Antibody Fv design against a Bacillota hydrolase

The target was a predicted Zn-dependent hydrolase of the beta-lactamase fold from Bacillota, or possibly one domain of it.

Target sequence: MISVNIQSSILISGNVKIYFDPIKMDKKYDADYIFITHSHYDHFSKEDILNIKNDKTVIVCPYDVYDNCLEMGFKESNVFKVKPYEEYNFRVIKFKTVPAYNVSKPFHPKENNWVGYVIEFEGQTYYIAGDTDGLDENLSINVDTAFIPIGGTYTMDALEASEFVNKLKPKAVVPIHYGMVVGDEKDLNKFIENVDSSIKVDVLL

Starting Fv, with heavy and light chains each numbered sequentially: VH: EVQLQQSGPELVQPGASVKISCKTSGYKKTNYVIHWVKQSHGKSLEWIGGISVPLVIPSYKQSFKDKATLTVDKSSSTAYMELNSLTSEDSAVYYCATTRFDYWGQGTLVTVSA VL: DILLTQSPAILSVSPGERVSFSCRASQSVKRRVHWFQQRINGSPRLLIEYATYSESGIPSRFSGSGSGTDFTLTINSVESEDIADYYCQQSKIFATTFGSGTKLEIK

Predicted complex (target, then binder):
């Protein structure tokens, strides 16, 4: 089961519950894994993380929020700091990190070492892009489902995103990062109009 | 209805500074950019810079980096542009605009007199 | 910086004529060109975004086309209320630029 409740807050649920950039979370305390792409307020929320964590929860985060995660009461052995081009095997989940940054915008500098995630879970592969422009070094990613920002301003806009997706060629794309902070239904419509018909567009927001 | 309300016209002396305000009302997005644009009399529009309101991150056109300072007061939804070391070349109408330039303020005339 | 050159500087037409405004970019901006109208003593008004998408409330006589480096705004039948300056803008990079402008006059 895959859901996106707002912005880039993604849940992939199977034998375990995997959260990405959780925002506006109910107090469920049910997270097995939490992945953080970067430290901006609409992706890293201490309150929302605390609402879903439990004593066994594993968190994967960039270096600039690592100490914050330790202070939240995670066991140190369950906190993993990452930067681009790393690989981990947690048995249930295999993942690698990829860069997520802006080329033409000032809000996500490459030097921050913020990440997207490529996840293998229960026979499916997922690309969670994070806040990024369409990076040429990420075009080699081969996944079943890609979660791609389309909101513009801070990330790819709808046209940039459709061009990137058409080169990336996932089986399916889930447009994210629109509606709350930036973007709206017009951006979603522009995105859908410009994605190749061979790629399934799943609107989960 | 989205409105950008700018502060009124300024008559200032060379060498002085001026601070122009831009108050946003009715905008429902929680995160946006306020852009600032200069238009000298009879001339084109020139982007000065923009500031992300929630991130408080300004970005400037290179030629304005030493001329303009962009700030924001989130509690009042008001963005500010300060122009320093004014000369006659700074006499212009100054506009603020939202993220995608879909809403504009009414403009603020700055006149630098000798 | 990405330069936008508009030509001609002035267009003089009669009411009901079809008119086209040219905008040329110094490098490819793909479809990331937007068109603005500015009437005398007014603020700029967004007409067309992303080369071809009309803003809500814009009369259907306005249309946009182009991609890459060459862009066109067209008014298929000019009305007296269309007297204004017209500007193109690129958003390929955050440091946006505006074109030199074209003044529309009615004979």
């Amino acid at each position: 089961m895959i859901s996106v409740n707002i912005q880039s807050s993604i849940l992939i649920s199977g034998n375990v519950k995997i959260y990405f950039d959780p925002i506006k979370m109910d107090k469920k305390y049910d997270a097995d894994y939490i992945f953080i792409t970067h430290s901006h307020y609409d992706h890293f929320s201490k309150e929302d993380i605390l609402n879903i964590k439990n004593d066994k929860t594993v968190i994967v985060c960039p270096y600039d929020v690592y100490d914050n995660c330790l202070e939240m009461g995670f066991k140190e052995s369950n906190v993993f700091k990452v930067k681009p081009y790393e690989e981990y095997n947690f048995r249930v989940i295999k993942f690698k990190t990829v860069p997520a940054y802006n080329v033409s915008k000032p809000f996500h500098p490459k030097e921050n070492n913020w990440v997207g995630y490529v996840i293998e879970f229960e026979g499916q592969t997922y690309y969670i892009a994070g806040d990024t422009d369409g990076l040429d070094e990420n075009l080699s990613i081969n996944v079943d489902t890609a979660f791609i920002p389309i909101g513009g301003t801070y990330t790819m806009d709808a046209l940039e995103a459709s061009e990137f997706v058409n080169k990336l060629k996932p089986k399916a794309v889930v447009p994210i990062h629109y509606g709350m902070v930036v973007g709206d239904e017009k951006d979603l419509n522009k995105f859908i109009e410009n994605v190749d018909s061979s790629i399934k567009v799943d609107v989960l927001l | 209805e989205v409105q950008l309300q700018q502060s009124g016209p300024e008559l200032v002396q060379p060498g002085a500074s001026v601070k122009i305000s831009c108050k946003t009302s009715g905008y429902k997005k929680t995160n946006y950019v306020i852009h600032w644009v200069k238009q000298s009399h009879g001339k084109s529009l020139e982007w000065i810079g923009g500031i992300s309101v929630p991130l408080v991150i300004p970005s400037y056109k290179q030629s304005f980096k030493d001329k303009a300072t962009l700030t924001v007061d989130k509690s009042s939804s008001t963005a500010y542009m300060e122009l320093n070391s004014l000369t006659s070349e700074d006499s212009a109408v100054y506009y603020c605009a939202t993220t995608r330039f879909d809403y504009w303020g009414q403009g603020t005339l700055v006149t630098v007199s000798a | 910086d990405i330069l936008l050159t508009q030509s001609p500087a002035i267009l003089s037409v009669s009411p009901g004529e079809r008119v086209s405004f040219s905008c040329r970019a110094s490098q490819s901006v793909k479809r990331r060109v937007h068109w603005f109208q500015q009437r005398i003593n007014g603020s700029p008004r967004l007409l067309i975004e992303y080369a071809t998408y009309s803003e809500s409330g814009i009369p259907s006589r306005f249309s946009g086309s182009g991609s890459g480096t060459d862009f066109t705004l067209t008014i298929n039948s000019v009305e007296s209320e269309d007297i204004a300056d017209y500007y193109c803008q690129q958003s390929k990079i955050f440091a946006t630029t505006f074109g030199s402008g074209t003044k529309l006059e009615i004979k």

All structures and binding outcomes here were computed, and none was measured.

The first candidate was heavy N31T, in CDR-H1, where the asparagine lay against target V181. The swap was predicted to make a looser binder than the starting design, and it was dropped. The threonine kept V181 and also reached target Y154, while the backbone of heavy Y32 gained a hydrogen bond to Y154. These added contacts did not explain the loss.

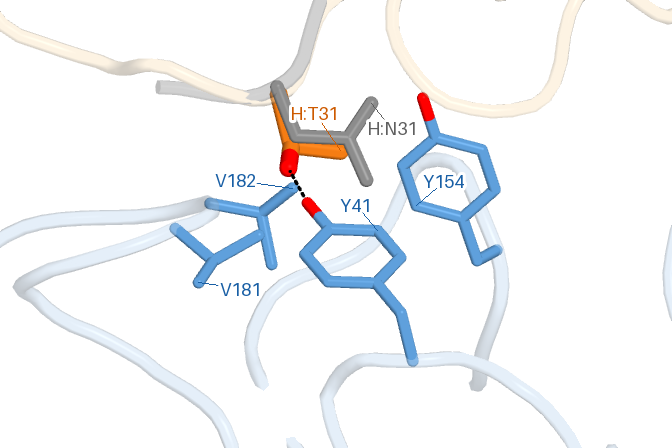
Heavy N31T near target Y41, Y154, V181 and V182, with the old side chain in gray, the new one in orange and target residues in blue. In every panel, a dashed line is a polar contact in that particular model; only those that persist from model to model count as bonds in the text.

Next came heavy Y32W + heavy V33T + light R32Y. The two CDR-H1 residues only grazed the target, Y32 at Y154 and V33 at F107, T153 and Y154. Light R32, in CDR-L1, formed a salt bridge with target D157 and lay against E160. With these swaps, the Fv was expected to bind far worse, and they were discarded. The complex could not be modelled reliably, so there were no new contacts to read and no single swap to blame.

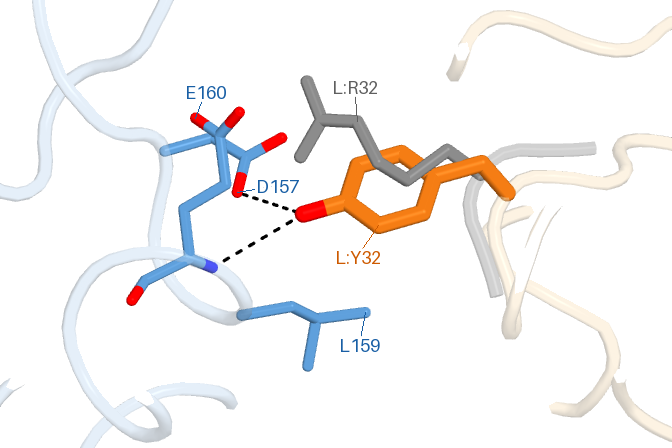
Light R32Y with target D157, L159 and E160.

Heavy T30M changed a CDR-H1 threonine that brushed target Y41, M180 and V181. The prediction was probably no real difference in affinity, and the threonine stayed. The longer, nonpolar methionine settled against target M180, a chemically sensible pairing that apparently added little.

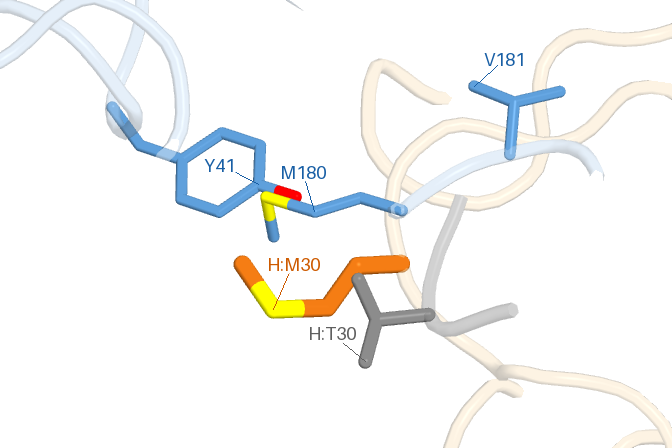
Heavy T30M with target Y41, M180 and V181.

Heavy R100K + light Y53D + light S56R altered CDR-H3 and CDR-L2. Heavy R100 paired with target D187, close to the like charge of K190. Light Y53 rested on target K190 and hydrogen bonded to E193, and light S56 just reached K186. The set likely made a much looser binder in the model and was not kept. The lysine preserved the D187 salt bridge and the aspartate formed one with K190, but the new arginine found no lasting partner and light Y50 stopped packing against target D157. Losing the tyrosine ring may have cost more than a salt bridge repaid, though the swaps were not separated.

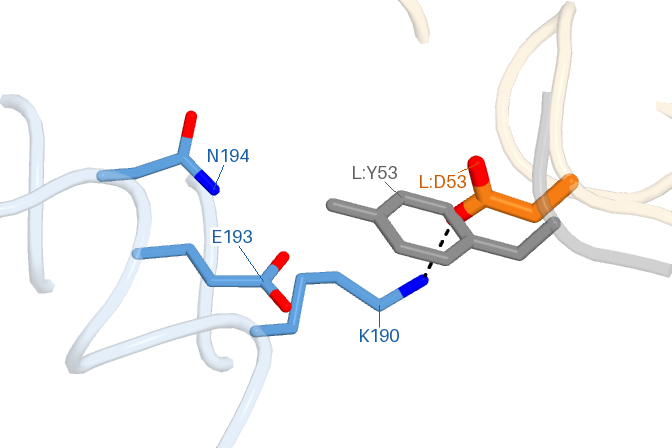
Light Y53D with target K190, E193 and N194.

Heavy T99S removed a methyl group from a CDR-H3 residue that sat against target T153. With it, the Fv was predicted to bind better, and this became the working design. The serine still met T153, and the heavy Y32 backbone gained a hydrogen bond to target Y154. The smaller side chain may have let the loops settle more comfortably. The hydrogen bond alone was a weak explanation, since it had also appeared with heavy N31T.

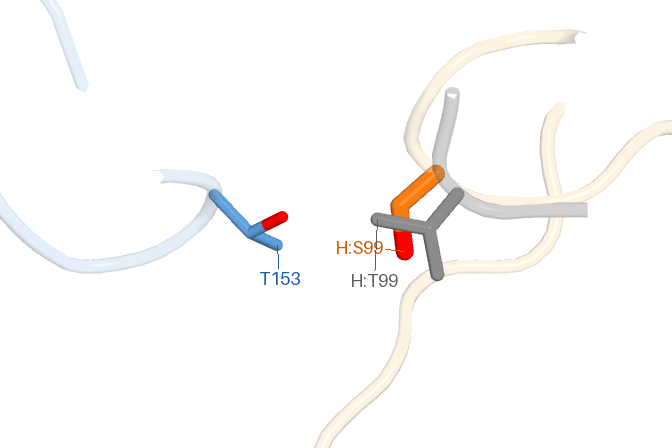
Heavy T99S with target T153.

Heavy Y32P replaced the CDR-H1 tyrosine whose backbone now held target Y154. The modelled result was a probable gain in affinity, and the proline joined the working design. It kept the backbone hydrogen bond and added packing against target Y154 and V182, although heavy S99 lost touch with T153. Proline's compact ring probably suited this nonpolar patch, and its restricted backbone may have steadied the loop.

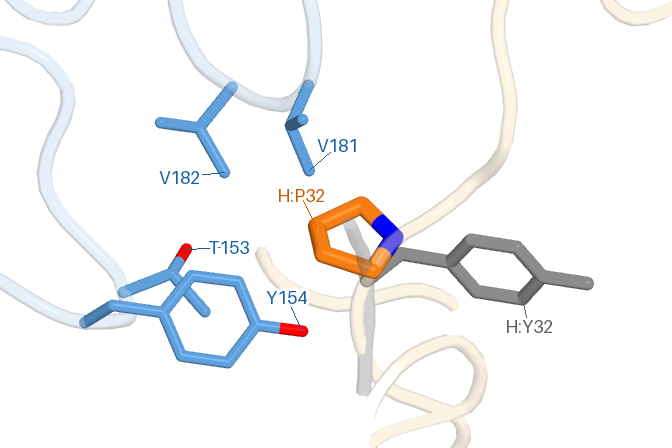
Heavy Y32P with target T153, Y154, V181 and V182.

Light Y53R swapped the CDR-L2 tyrosine that, in the working design, lay along target K190 and hydrogen bonded to E193 and N194. It was predicted to make a far looser binder, so the tyrosine was retained. No dependable binding pose emerged. Arginine might have paired with E193, but it would also have put a flexible positive side chain beside K190, in place of a flat ring able to cover that lysine's aliphatic stem.

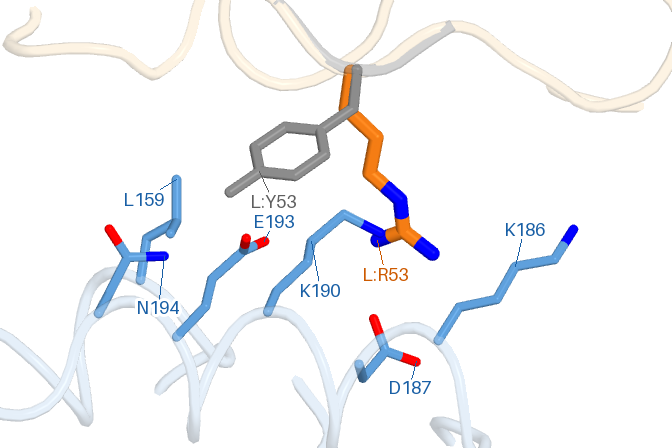
Light Y53R laid onto the earlier design's pose, with target L159, K186, D187, K190, E193 and N194.

Heavy K29Y changed a CDR-H1 lysine that touched target M180 and hydrogen bonded to the G183 backbone. The Fv was expected to bind about equally well, and the working design was unchanged. The tyrosine kept the M180 contact but not the hydrogen bond, and light S56 lost a hydrogen bond to target K186. Either side chain could apparently cover the methionine, and the lost bonds seemed to matter little.

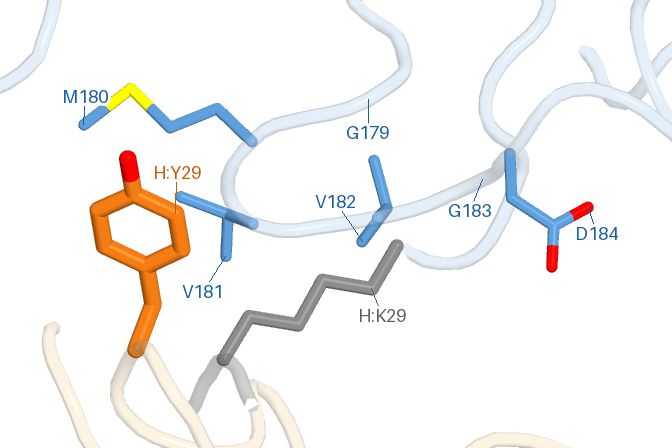
Heavy K29Y with the target stretch from G179 to D184.

The next candidate was heavy L55T + heavy R100T + light I93L. Heavy L55, in CDR-H2, nestled among target H40, Y41, F107 and Y154. Heavy R100 bridged to target D187, and light I93, in CDR-L3, touched S104. Predicted affinity probably fell, and the set was dropped. Neither threonine held on to the target, while the leucine kept S104. Heavy I57 lost target F107 and light S56 lost K186, though light E49 gained packing against K190. The threonines were plausibly too short for the aromatic cluster and unable to replace the ion pair, but their effects could not be told apart.

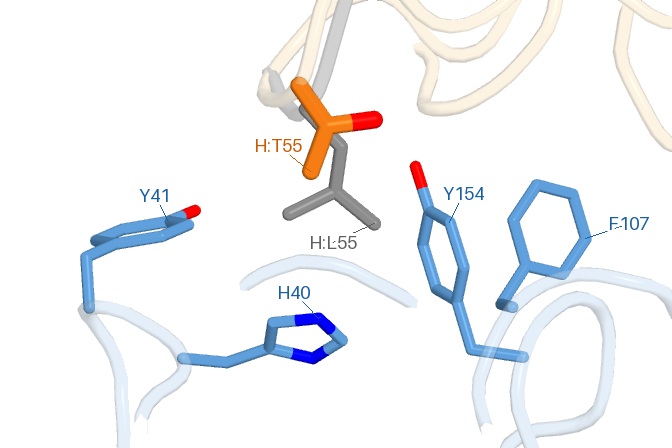
Heavy L55T with target H40, Y41, F107 and Y154.

Heavy T30E placed a negative charge in CDR-H1, where the threonine only skimmed target V181. The modelled binder was neither tighter nor looser, and the swap was not taken up. The glutamate skimmed V181 in the same way. Together with the methionine result, this suggested a tolerant position at the rim of the interface.

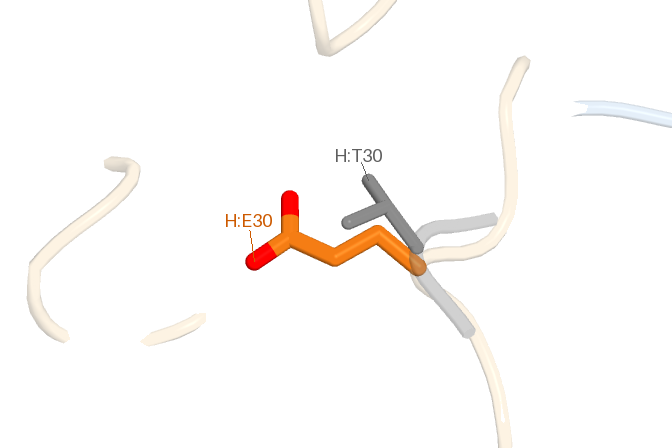
Heavy T30E, with no target residue near enough to be drawn.

Light Y53K returned to the tyrosine lying on target K190 and bonded to E193 and N194. With lysine there, the Fv was predicted to bind far worse, and the swap was rejected. The lysine made no stable contact. Heavy R100 also lost its salt bridge to target D187 and moved away from K190, and light K30 left the vicinity of target K167, suggesting a wider shift. Every charged replacement at light 53 had fared badly, the positive ones as single swaps, so the neutral ring and its hydroxyl probably helped anchor this side of the interface.

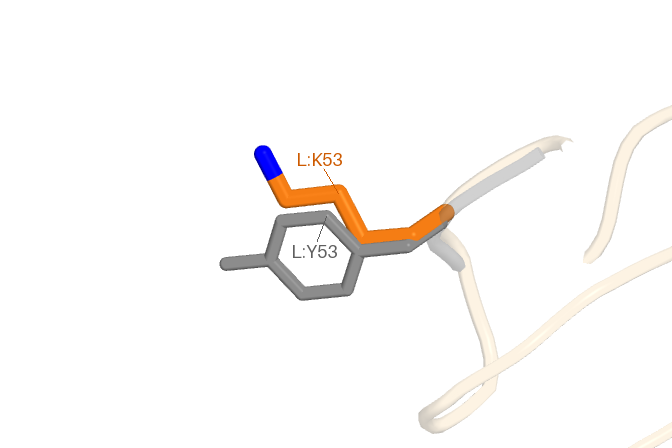
Light Y53K, with the old binder laid onto the new pose and no target residue near enough to be drawn.

Light I93S shortened the CDR-L3 isoleucine that leaned on target S104. The computed affinity probably did not really change, and the isoleucine stayed. The serine made only marginal contact with S104, light R32 gained a salt bridge to target E163, and light S56 lost its bond to K186. Either these changes offset one another or the isoleucine had contributed little.

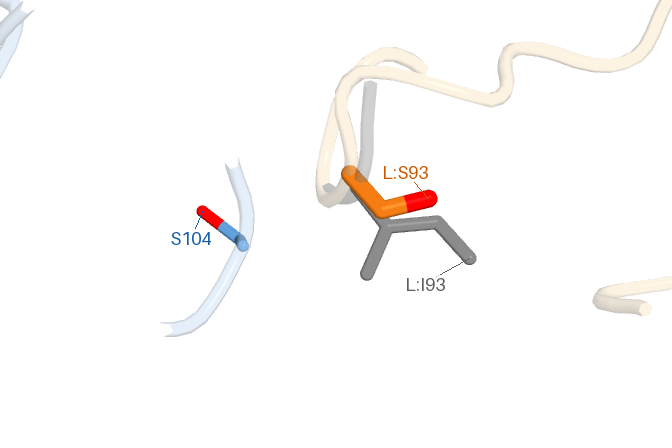
Light I93S with target S104.

Heavy S52G removed a CDR-H2 side chain that fitted against target F107 and Y154 and hydrogen bonded to Y154. It likely made a looser binder, by prediction, and was set aside. The glycine retained only a faint contact with Y154. Small as it was, the serine probably mattered both for filling space and for its hydroxyl, and glycine may also have made the loop more mobile.

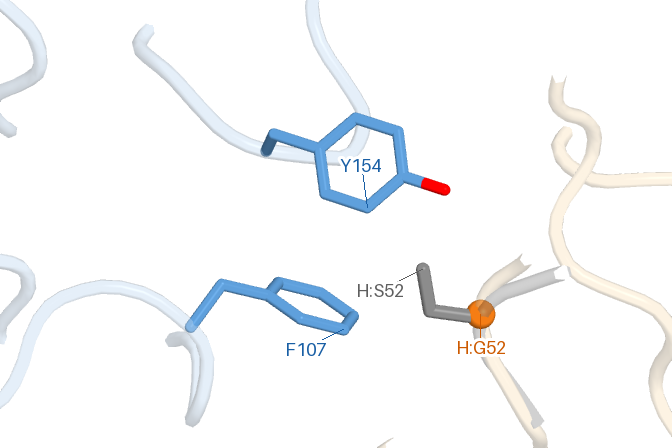
Heavy S52G with target F107 and Y154.

Heavy P32F + heavy L55N + light E49Q followed. Heavy P32 lay against target Y154 and V182, heavy L55 sat among H40, Y41, F107 and Y154, and light E49, a framework residue, formed a salt bridge with K190. With all three swaps, the Fv was expected to bind far worse, and none was kept. The phenylalanine preserved the backbone bond to Y154 but not the packing, the asparagine only grazed H40 and Y41, and the glutamine hardly reached K190. Heavy I57 lost target F107 and light Y53 lost its bond to E193. Heavy N31 gained contacts with target Y41 and Y154, and heavy R100 moved off K190 and bonded to the G151 backbone, evidently without compensating. Lost nonpolar packing and the lost ion pair were both plausible causes.

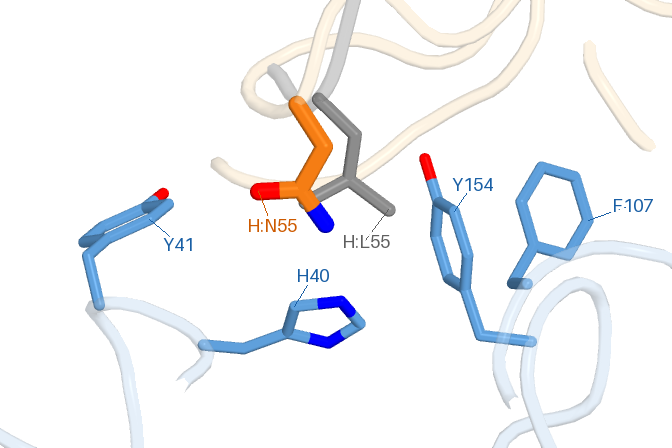
Heavy L55N with target H40, Y41, F107 and Y154.

Heavy K29Y + heavy P58A + light R32H touched three loops. Heavy K29 contacted target M180 and the G183 backbone, heavy P58 in CDR-H2 had no regular partner, and light R32 formed salt bridges with target D157 and E160. The prediction was a probable gain in affinity, and all three swaps entered the working design. The tyrosine lay on M180, the alanine stayed clear of the target, and the histidine traded the salt bridges for a hydrogen bond to D157. Heavy K29Y alone had been neutral, so the gain presumably involved one or both of the others. The contacts did not explain it, though a better histidine fit or a relaxed CDR-H2 was possible.

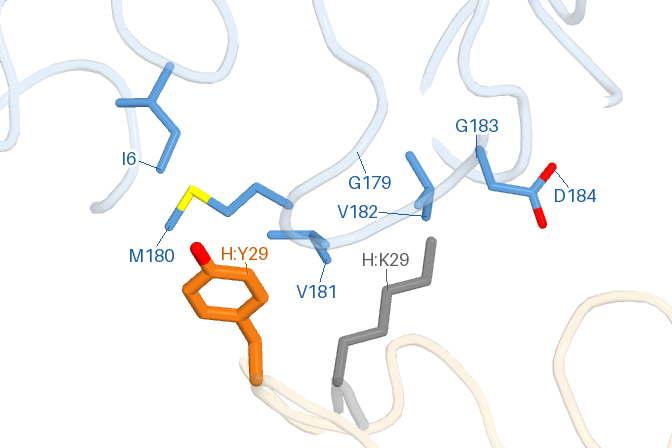
Heavy K29Y with target I6 and the stretch from G179 to D184.

Light K30R exchanged one positive residue for another in CDR-L1, where the lysine lay against target E163 and paired with it, near the like charge of K167. The binder was predicted to be neither tighter nor looser, and the lysine was retained. The arginine bridged to both E160 and E163, and light H32 gained packing against target D157. An extra salt bridge on an exposed surface may have been worth little, since water competes for both charges.

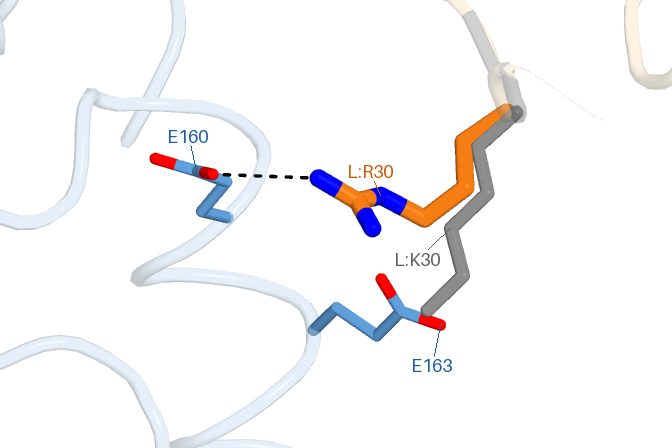
Light K30R with target E160 and E163.

The best design overall carried heavy K29Y + heavy Y32P + heavy P58A + heavy T99S + light R32H. It was predicted to bind far better than the start, with a confidently modelled interface.

Final sequence: VH: EVQLQQSGPELVQPGASVKISCKTSGYKYTNPVIHWVKQSHGKSLEWIGGISVPLVIASYKQSFKDKATLTVDKSSSTAYMELNSLTSEDSAVYYCATSRFDYWGQGTLVTVSA VL: DILLTQSPAILSVSPGERVSFSCRASQSVKRHVHWFQQRINGSPRLLIEYATYSESGIPSRFSGSGSGTDFTLTINSVESEDIADYYCQQSKIFATTFGSGTKLEIK

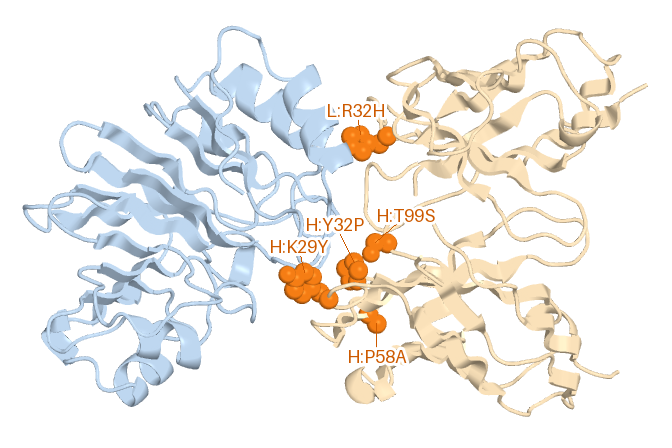
The whole final complex, with the target in pale blue, the binder in pale orange and side chains that differ from the start as orange spheres.

On the target's aromatic and nonpolar loops, the predictions favored close-fitting side chains: proline at heavy 32 against Y154 and V182, serine at heavy 52 bonded to Y154, and leucine at heavy 55 among H40, F107 and Y154. Heavy V33, P54 and I57 and light F94 completed this surface in the final model. Serine was preferred to threonine at heavy 99, and asparagine to threonine at heavy 31.

On the charged, largely helical side, the predictions most clearly favored tyrosine at light 53, covering target K190 and bonding to E193 and N194. Around it, the best design paired light E49 with K190, heavy R100 with D187 and light K30 with E163. Light Y50 and H32 hydrogen bonded to target D157, and light R31 to N194. Heavy 29 and 30 and light 30 and 93 tolerated the single swaps tried.

The predictions argued against a charge at light 53 and glycine at heavy 52. Less certainly, because those swaps came in groups, they argued against large aromatics at heavy 32, small polar residues at heavy 55, and removing the charge at heavy 100 or light 49. Extra salt bridges did not in themselves improve predicted binding, and a snug fit around target Y154 and K190 appeared to count for more.